# Recognition of Orf7 by an antibody Fv

The target was Orf7, a protein from the Terrabacteria group, and the sequence used may represent a single domain.

Target sequence: MKLIGENMGRNSIKSVAQIEKLLADPWAVDLGELWEQALHNPDPDKRKLYDALWEYVIGKRQNDLISEHYFTI

Starting Fv sequences: VH: QVQLVQSGAEVKKPGSSVKVSCKASGYILAYYITHWVRQAPGQGLEWMGEIFPIFDYTDYNQRFKGRVTITADESTSTAYMELSSLRSEDTAVYYCARQKSFRSGSLDIWGQGTLVTVSS VL: DIVMTQTPLSLSVTPGQPASISCRSSQSLLNSRGDYSLHWYLQKPGQSPQLLIYEASNRASGVPDRFSGSGSGTDFTLKISRVEAEDVGVYYCMQHVETPITFGQGTKLEIK

The predicted pose of the binder on its target:
Amino acid sequence: MKLIGENMGRNSIKSVAQIEKLLADPWAVDLGELWEQALHNPDPDKRKLYDALWEYVIGKRQNDLISEHYFTI
Amino acid sequence: QVQLVQSGAEVKKPGSSVKVSCKASGYILAYYITHWVRQAPGQGLEWMGEIFPIFDYTDYNQRFKGRVTITADESTSTAYMELSSLRSEDTAVYYCARQKSFRSGSLDIWGQGTLVTVSS
Amino acid sequence: DIVMTQTPLSLSVTPGQPASISCRSSQSLLNSRGDYSLHWYLQKPGQSPQLLIYEASNRASGVPDRFSGSGSGTDFTLKISRVEAEDVGVYYCMQHVETPITFGQGTKLEIK
């Protein structure tokens, strides 16, 4: 195992607050960009990541739309 | 409750057209790819085409070349398949089906099917 | 087009006994994401097809664990460990590596 934890001249980045900002408004996300990345990103692991992000965003958007429809009736 | 509900059976004459509707409930149609698949009596399944409404994307099986048009109306949550220049061999049950996700090309929700009978 | 070949085309099984259905494709079903885009459906009498197995080996939601899928490349198998009366119908394999989407011919399963 044991060389994986070693710092090879790189510093970690604190990213959670930035990620939360990006995800705060699912309606601000560019779905076309996600679609392209989920299909064509050269890294297959990133394609899976963009698939998951697409599912998150459309899930949040659908919840808003279905809830809004229910209230306007 | 996620479902696809299709329009009722139709009887058509050769040379005419048919337009089958497929109404989505429980999810937003525009965010998913919808497929059309037909099944002639006693036969297997044949893919006709697909639509991804949010991006205005369609793709068709070339075997139907120019006879099939797939559309969607997002305001009514309804997809449509129109088949023109009908022949007796177009007699079949027509299904719409939802593709679950980009990663999975499986068809996880199917409509109940619409019988189209073409006879003189 | 990718040709999908199922065997057998008809299967008659005593309740409680296992069943096995083969699906072979004319080319690899490995997609650009490293998954096998091979899916299994059951069409019960008078009903629409319903998804059983996706990406060769994953059971769809609500599908009993007596159903399992396996295989790779061009050779795939659906197994039912103990056939029950509700399992009657026609089983189809489907590839979605590329369009047009193509299906196997179907395997009709009946109870003896």
């Amino acid at each position: 195992m044991k060389l994986i934890g070693e710092n090879m001249g790189r510093n970690s980045i604190k990213s959670v607050a930035q990620i939360e900002k990006l995800l705060a408004d699912p309606w601000a996300v560019d779905l076309g960009e996600l679609w392209e990345q989920a299909l064509h990103n050269p890294d297959p692991d990133k394609r899976k990541l963009y698939d998951a992000l697409w599912e998150y965003v459309i899930g949040k958007r659908q919840n808003d739309l279905i809830s809004e429809h229910y209230f306007t009736i | 409750q996620v479902q696809l509900v299709q329009s009722g059976a139709e009887v058509k004459k050769p040379g005419s057209s048919v337009k089958v509707s497929c109404k989505a409930s429980g999810y937003i149609l525009a965010y998913y790819i919808t497929h059309w698949v037909r099944q002639a009596p006693g036969q297997g399944l044949e893919w006709m085409g697909e639509i991804f409404p949010i991006f205005d994307y369609t793709d068709y099986n070339q075997r139907f070349k120019g006879r099939v048009t797939i559309t969607a109306d997002e305001s009514t949550s309804t997809a449509y398949m129109e088949l023109s220049s009908l022949r007796s061999e177009d007699t079949a049950v027509y299904y719409c089906a939802r593709q679950k996700s980009f990663r999975s090309g499986s068809l996880d929700i199917w409509g109940q099917g619409t019988l189209v009978t073409v006879s003189s | 087009d990718i040709v999908m070949t199922q065997t057998p085309l008809s299967l008659s099984v005593t309740p409680g006994q296992p069943a096995s259905i083969s699906c072979r494709s004319s080319q690899s079903l490995l997609n650009s994401r490293g998954d096998y885009s091979l899916h299994w459906y059951l069409q019960k009498p008078g009903q629409s097809p319903q998804l059983l197995i996706y990406e060769a080996s994953n059971r769809a939601s609500g599908v009993p664990d007596r159903f399992s899928g396996s295989g790779s490349g061009t050779d795939f198998t659906l197994k039912i460990s103990r056939v029950e009366a509700e399992d009657v119908g026609v089983y189809y394999c489907m590839q979605h590596v590329e369009t047009p989407i193509t299906f196997g011919q179907g395997t009709k399963l009946e109870i003896k």

The site lay on helices. It combined a nonpolar patch (L31, G32, W35, A38, W54 and I58), a charged cluster (R47, K48, D51 and E55) and a stretch bearing R61, Q62 and L65. Binder residues carry the prefix H: for the heavy chain or L: for the light chain, and target residues carry none. Numbering is sequential along each chain.

Every structure and binding outcome described here was computed, and none was measured. Each design was made from the best so far, called the reference, and compared with it.

## Design 1

The binder was changed from S to G at position H:101, in CDR-H3, where serine only grazed E55. The predicted outcome for binding was an improvement, and this design became the reference.

Glycine also only grazed E55. Elsewhere, H:Y32 gained packing against Q62, while L:R33 lost its salt bridge with D51. These contacts did not clearly explain the gain, though glycine's backbone freedom may have let the loop settle more comfortably.

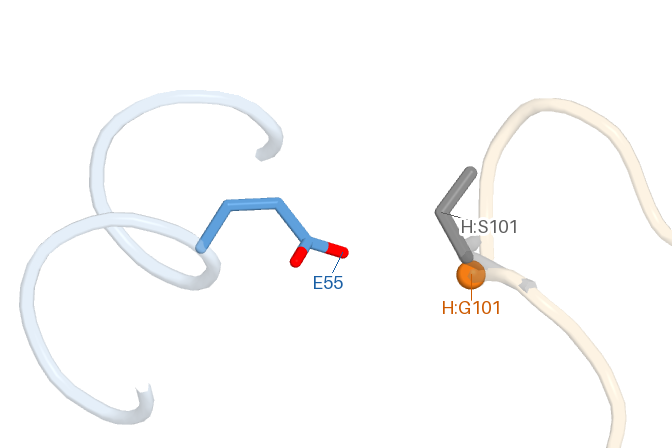
S to G at position H:101 is shown beside E55, with the old side chain gray, the new residue orange and target residues blue. These views use one predicted model apiece and draw its polar contacts as dashes; the discussion ignores those that don't recur across predictions.

## Design 2

This variant carried I to N at position H:28, in CDR-H1. The isoleucine lay against Q62 and L65, and its backbone hydrogen-bonded to Q62. The variant was predicted to bind far worse.

No reliable pose emerged. Asparagine has the same backbone groups, so the loss probably lay in isoleucine's shape and nonpolar surface.

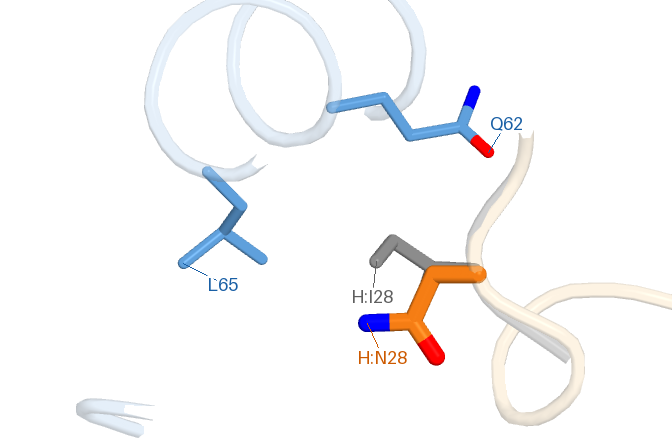
I to N at position H:28 is shown with Q62 and L65, the variant overlaid on the reference pose.

## Design 3

The mutation F to N at position H:55 replaced a CDR-H2 ring that covered L31, G32, W35 and W54. Under this mutation, predicted binding was far worse.

The binder could not be placed with confidence. A small amide was presumably a poor cover for so broad a hydrophobic patch.

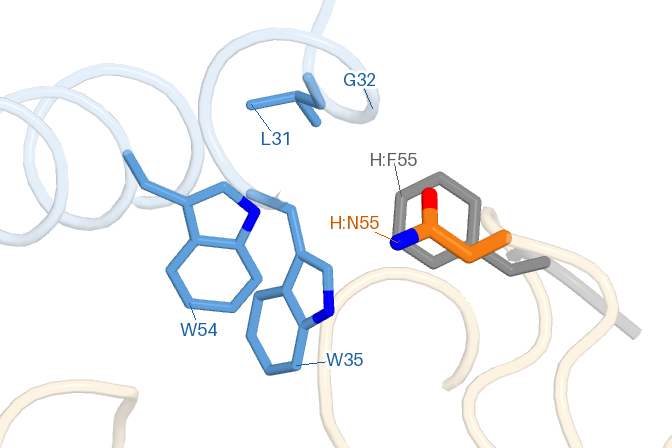
F to N at position H:55 is shown with L31, G32, W35 and W54.

## Design 4

The change here was Y to W at position H:31, in CDR-H1, where tyrosine nestled among L31, I58, R61 and Q62. The computed outcome for binding was a steep decline.

The new contacts were uncertain. Tryptophan preserved aromatic character, but its fused rings may have fitted badly in a space suited to tyrosine.

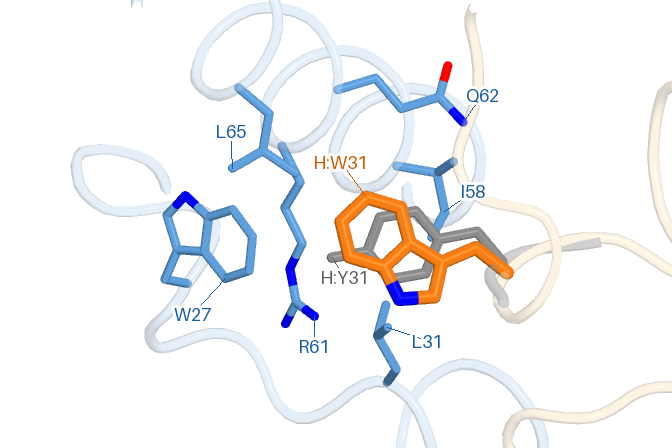
Y to W at position H:31 is shown with W27, L31, I58, R61, Q62 and L65.

## Design 5

This variant had I to F at position H:54, in CDR-H2, where isoleucine made only glancing contact with L31. It was predicted to bind the target worse.

The new ring packed against L31, but both H:Y31 and H:F55 lost their packing on that residue. The added bulk apparently won its contact at the expense of better-placed neighbors.

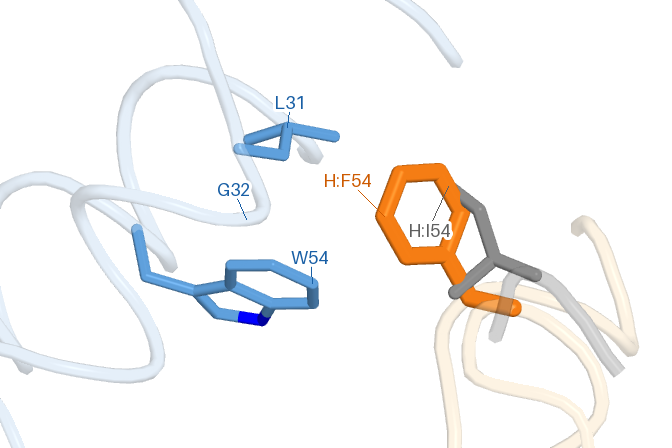
I to F at position H:54 is shown with L31, G32 and W54.

## Design 6

The mutation F to H at position H:55 again altered the ring lying on L31, G32, W35 and W54. With histidine there, modelled binding was far worse.

No dependable pose was found. Histidine is aromatic but smaller and more polar than phenylalanine, which suggested that a flat ring alone was insufficient.

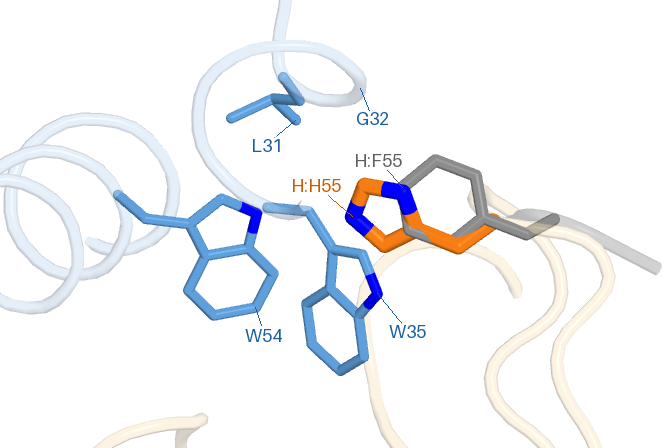
F to H at position H:55 is shown with L31, G32, W35 and W54.

## Design 7

The same contact with L31, G32, W35 and W54 was changed from F to T at position H:55. The expected outcome for binding was a large decline.

The binder's placement was uncertain. Threonine's single methyl group probably offered too little nonpolar surface, consistent with the results for asparagine and histidine.

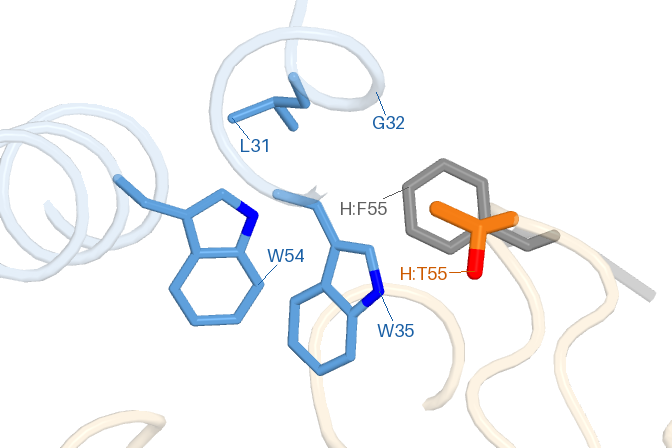
F to T at position H:55 is shown with L31, G32, W35 and W54.

## Design 8

This variant carried I to F at position H:33, in CDR-H1, where isoleucine scarcely reached W35. It was predicted to bind about as well as the reference, and was not carried forward.

Phenylalanine did pack against W35. The added contact may have been offset by the cost of accommodating a larger side chain.

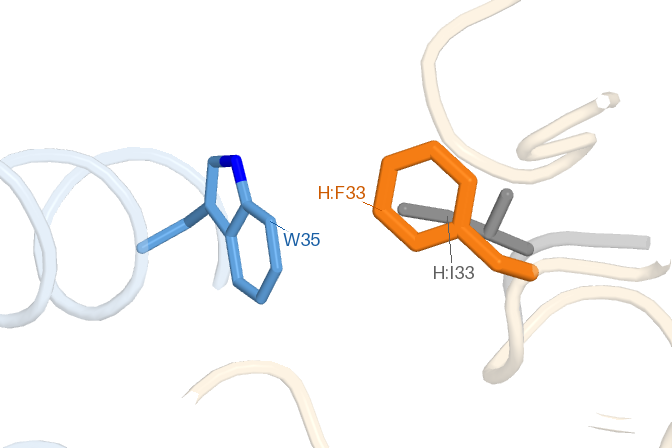
I to F at position H:33 is shown beside W35.

## Design 9

The mutation I to L at position H:28 exchanged the residue resting on Q62 and L65 for its isomer. Under this exchange, predicted binding was far worse.

The complex had no trustworthy pose. Leucine matches isoleucine in size and hydrophobicity but branches one carbon farther from the backbone, so shape was the likely cause.

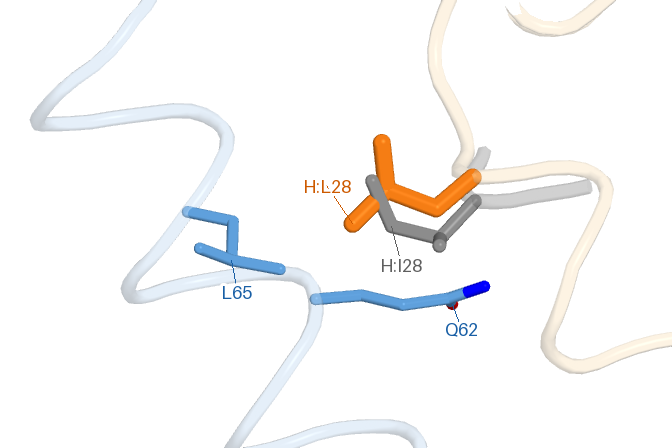
I to L at position H:28 is shown with Q62 and L65.

## Design 10

The binder was changed from Y to N at position H:31, where the ring met L31, I58, R61 and Q62. The predicted outcome for binding was a sharp decline.

New contacts could not be assigned. Asparagine was probably too short to span these residues. With tryptophan also disfavored, the position appeared to need something close to tyrosine's dimensions.

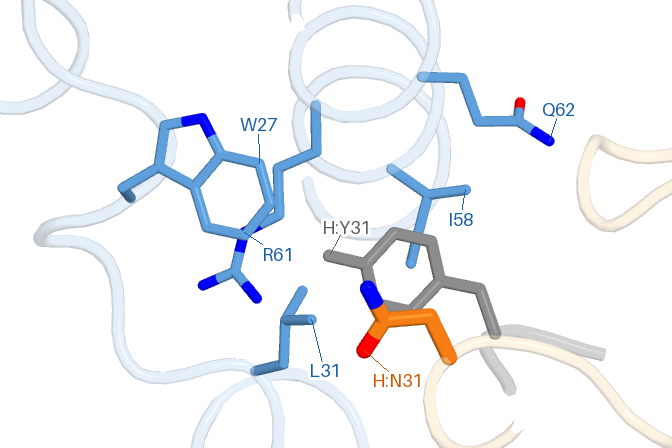
Y to N at position H:31 is shown with W27, L31, I58, R61 and Q62.

## Design 11

This variant had F to Y at position H:102, in CDR-H3, where phenylalanine sat against W35, A38 and W54. It was computed to bind the target far worse.

Its pose remained unresolved. Tyrosine adds only a hydroxyl, which may have been crowded or left without a hydrogen-bond partner in these nonpolar surroundings.

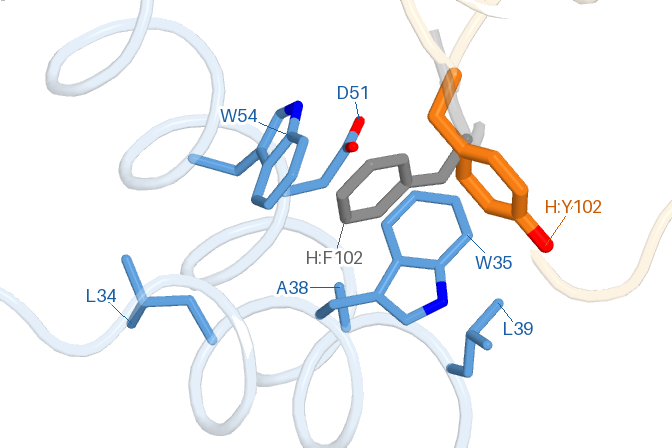
F to Y at position H:102 is shown with L34, W35, A38, L39, D51 and W54.

## Design 12

The mutation R to S at position H:103 replaced a CDR-H3 arginine that leaned on D51 and lay near the like charge of K48. Under this mutation, predicted binding was better, and the design became the reference, retaining H:G101.

Serine kept the packing against D51 and added a hydrogen bond to it. The gain plausibly reflected both this bond and relief from repulsion by K48.

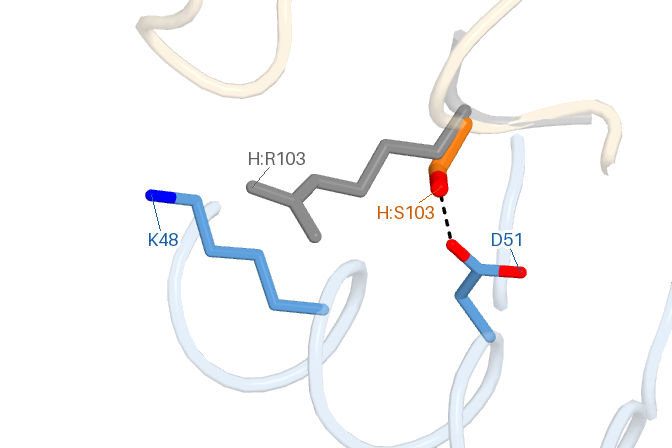
R to S at position H:103 is shown with K48 and D51.

## Design 13

The new reference was changed from I to A at position H:54, where isoleucine brushed L31 and W54. The modelled outcome for binding was a decline.

Alanine made no persistent contact with the target. Since phenylalanine had also fared worse, a medium-sized side chain seemed to fill this space best, perhaps by supporting the neighboring rings.

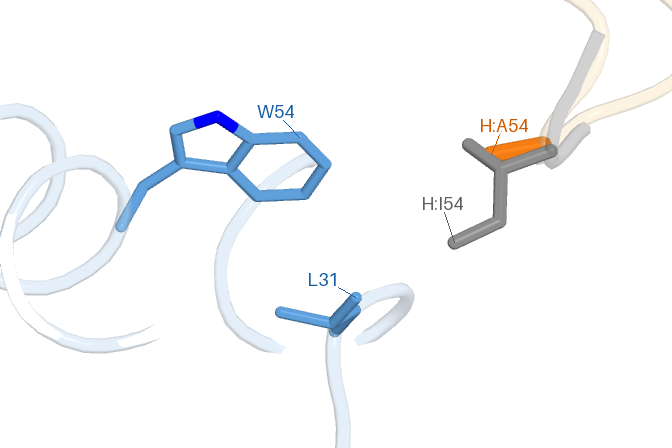
I to A at position H:54 is shown with L31 and W54.

## Design 14

This variant carried I to V at position H:28, where isoleucine still touched Q62 and L65. It was predicted to bind about the same, and the reference stood.

Valine kept both packing contacts and the backbone hydrogen bond to Q62. Unlike leucine and asparagine, it shares isoleucine's branch at the beta carbon, which probably explained the tolerance.

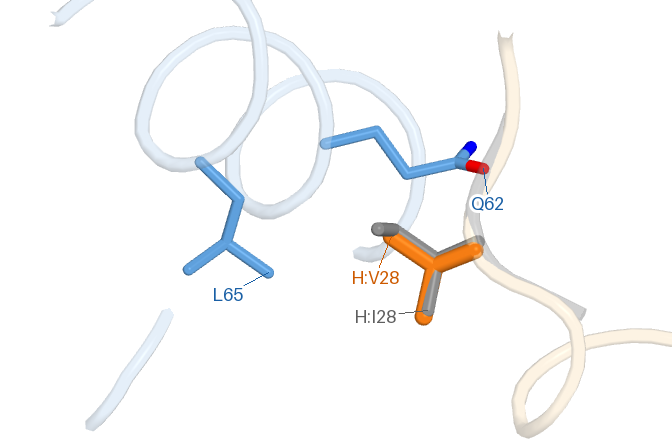
I to V at position H:28 is shown with Q62 and L65.

## Design 15

The mutation R to Y at position L:33 replaced a CDR-L1 arginine that, in the reference, lay against R47. With tyrosine there, predicted binding was better, and this design became the reference.

Tyrosine packed along R47 and K48 and hydrogen-bonded to the backbone of A38. Backbone hydrogen bonds also appeared from H:G101 to E55, and from H:F102 and H:S103 to D51. A neutral ring probably suited the basic residues better than another positive charge, and may have let CDR-H3 seat more closely.

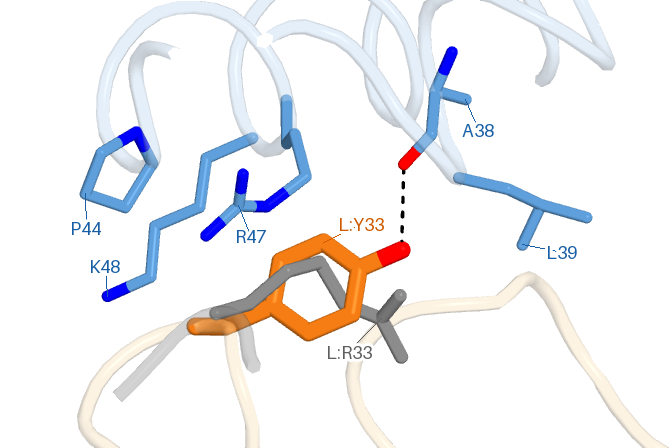
R to Y at position L:33 is shown with A38, L39, P44, R47 and K48.

## Design 16

The change of I to V at position H:28, against Q62 and L65, was repeated with L:Y33 present. The predicted outcome for binding was essentially no change, and isoleucine was retained.

Valine again preserved the packing and the backbone hydrogen bond, suggesting that isoleucine's extra carbon contributed little.

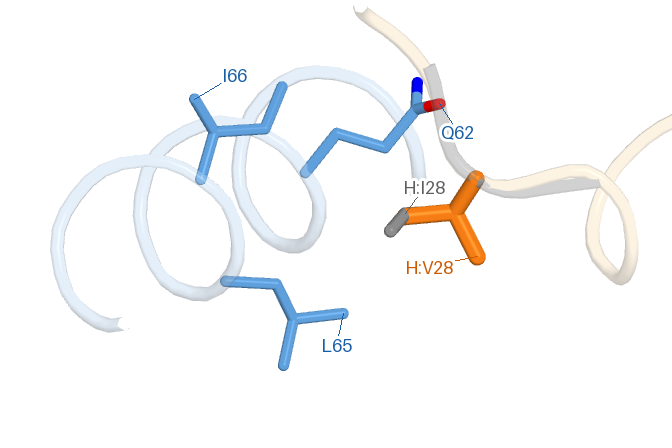
I to V at position H:28 is shown with Q62, L65 and I66.

## The best design

Design 15 was the best overall, combining S to G at position H:101, R to S at position H:103 and R to Y at position L:33. Its predicted binding was far better than that of the starting Fv, and its interface was modelled with moderate confidence.

Final Fv sequences: VH: QVQLVQSGAEVKKPGSSVKVSCKASGYILAYYITHWVRQAPGQGLEWMGEIFPIFDYTDYNQRFKGRVTITADESTSTAYMELSSLRSEDTAVYYCARQKGFSSGSLDIWGQGTLVTVSS VL: DIVMTQTPLSLSVTPGQPASISCRSSQSLLNSYGDYSLHWYLQKPGQSPQLLIYEASNRASGVPDRFSGSGSGTDFTLKISRVEAEDVGVYYCMQHVETPITFGQGTKLEIK

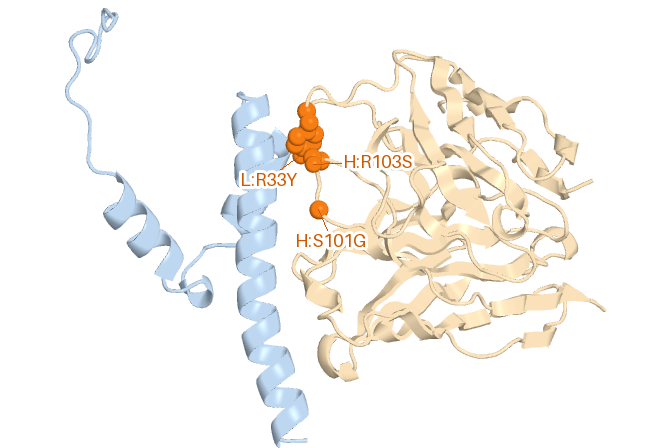
The whole final complex is shown with the target pale blue, the binder pale orange and side chains that differ from the start as orange spheres.

## What the predictions favored

The predictions favored closely fitted rings on the nonpolar patch: phenylalanine at H:55 and H:102, and tyrosine at H:31. Beside them, they preferred a beta-branched hydrophobic residue at H:28 and the intermediate bulk of isoleucine at H:54. H:Y32, H:F52 and H:Y57 also packed against the target, and L:D35 formed a salt bridge with K48, although none of these was varied.

At the charged cluster, the predictions favored neutral hydrogen-bonding partners: glycine at H:101 with its backbone toward E55, serine at H:103 toward D51, and tyrosine at L:33 reaching the backbone of A38. They disfavored arginine beside R47 or K48, smaller polar residues at H:55, a hydroxyl on the H:102 ring, leucine or asparagine at H:28, and marked size changes in either direction at H:31 or H:54.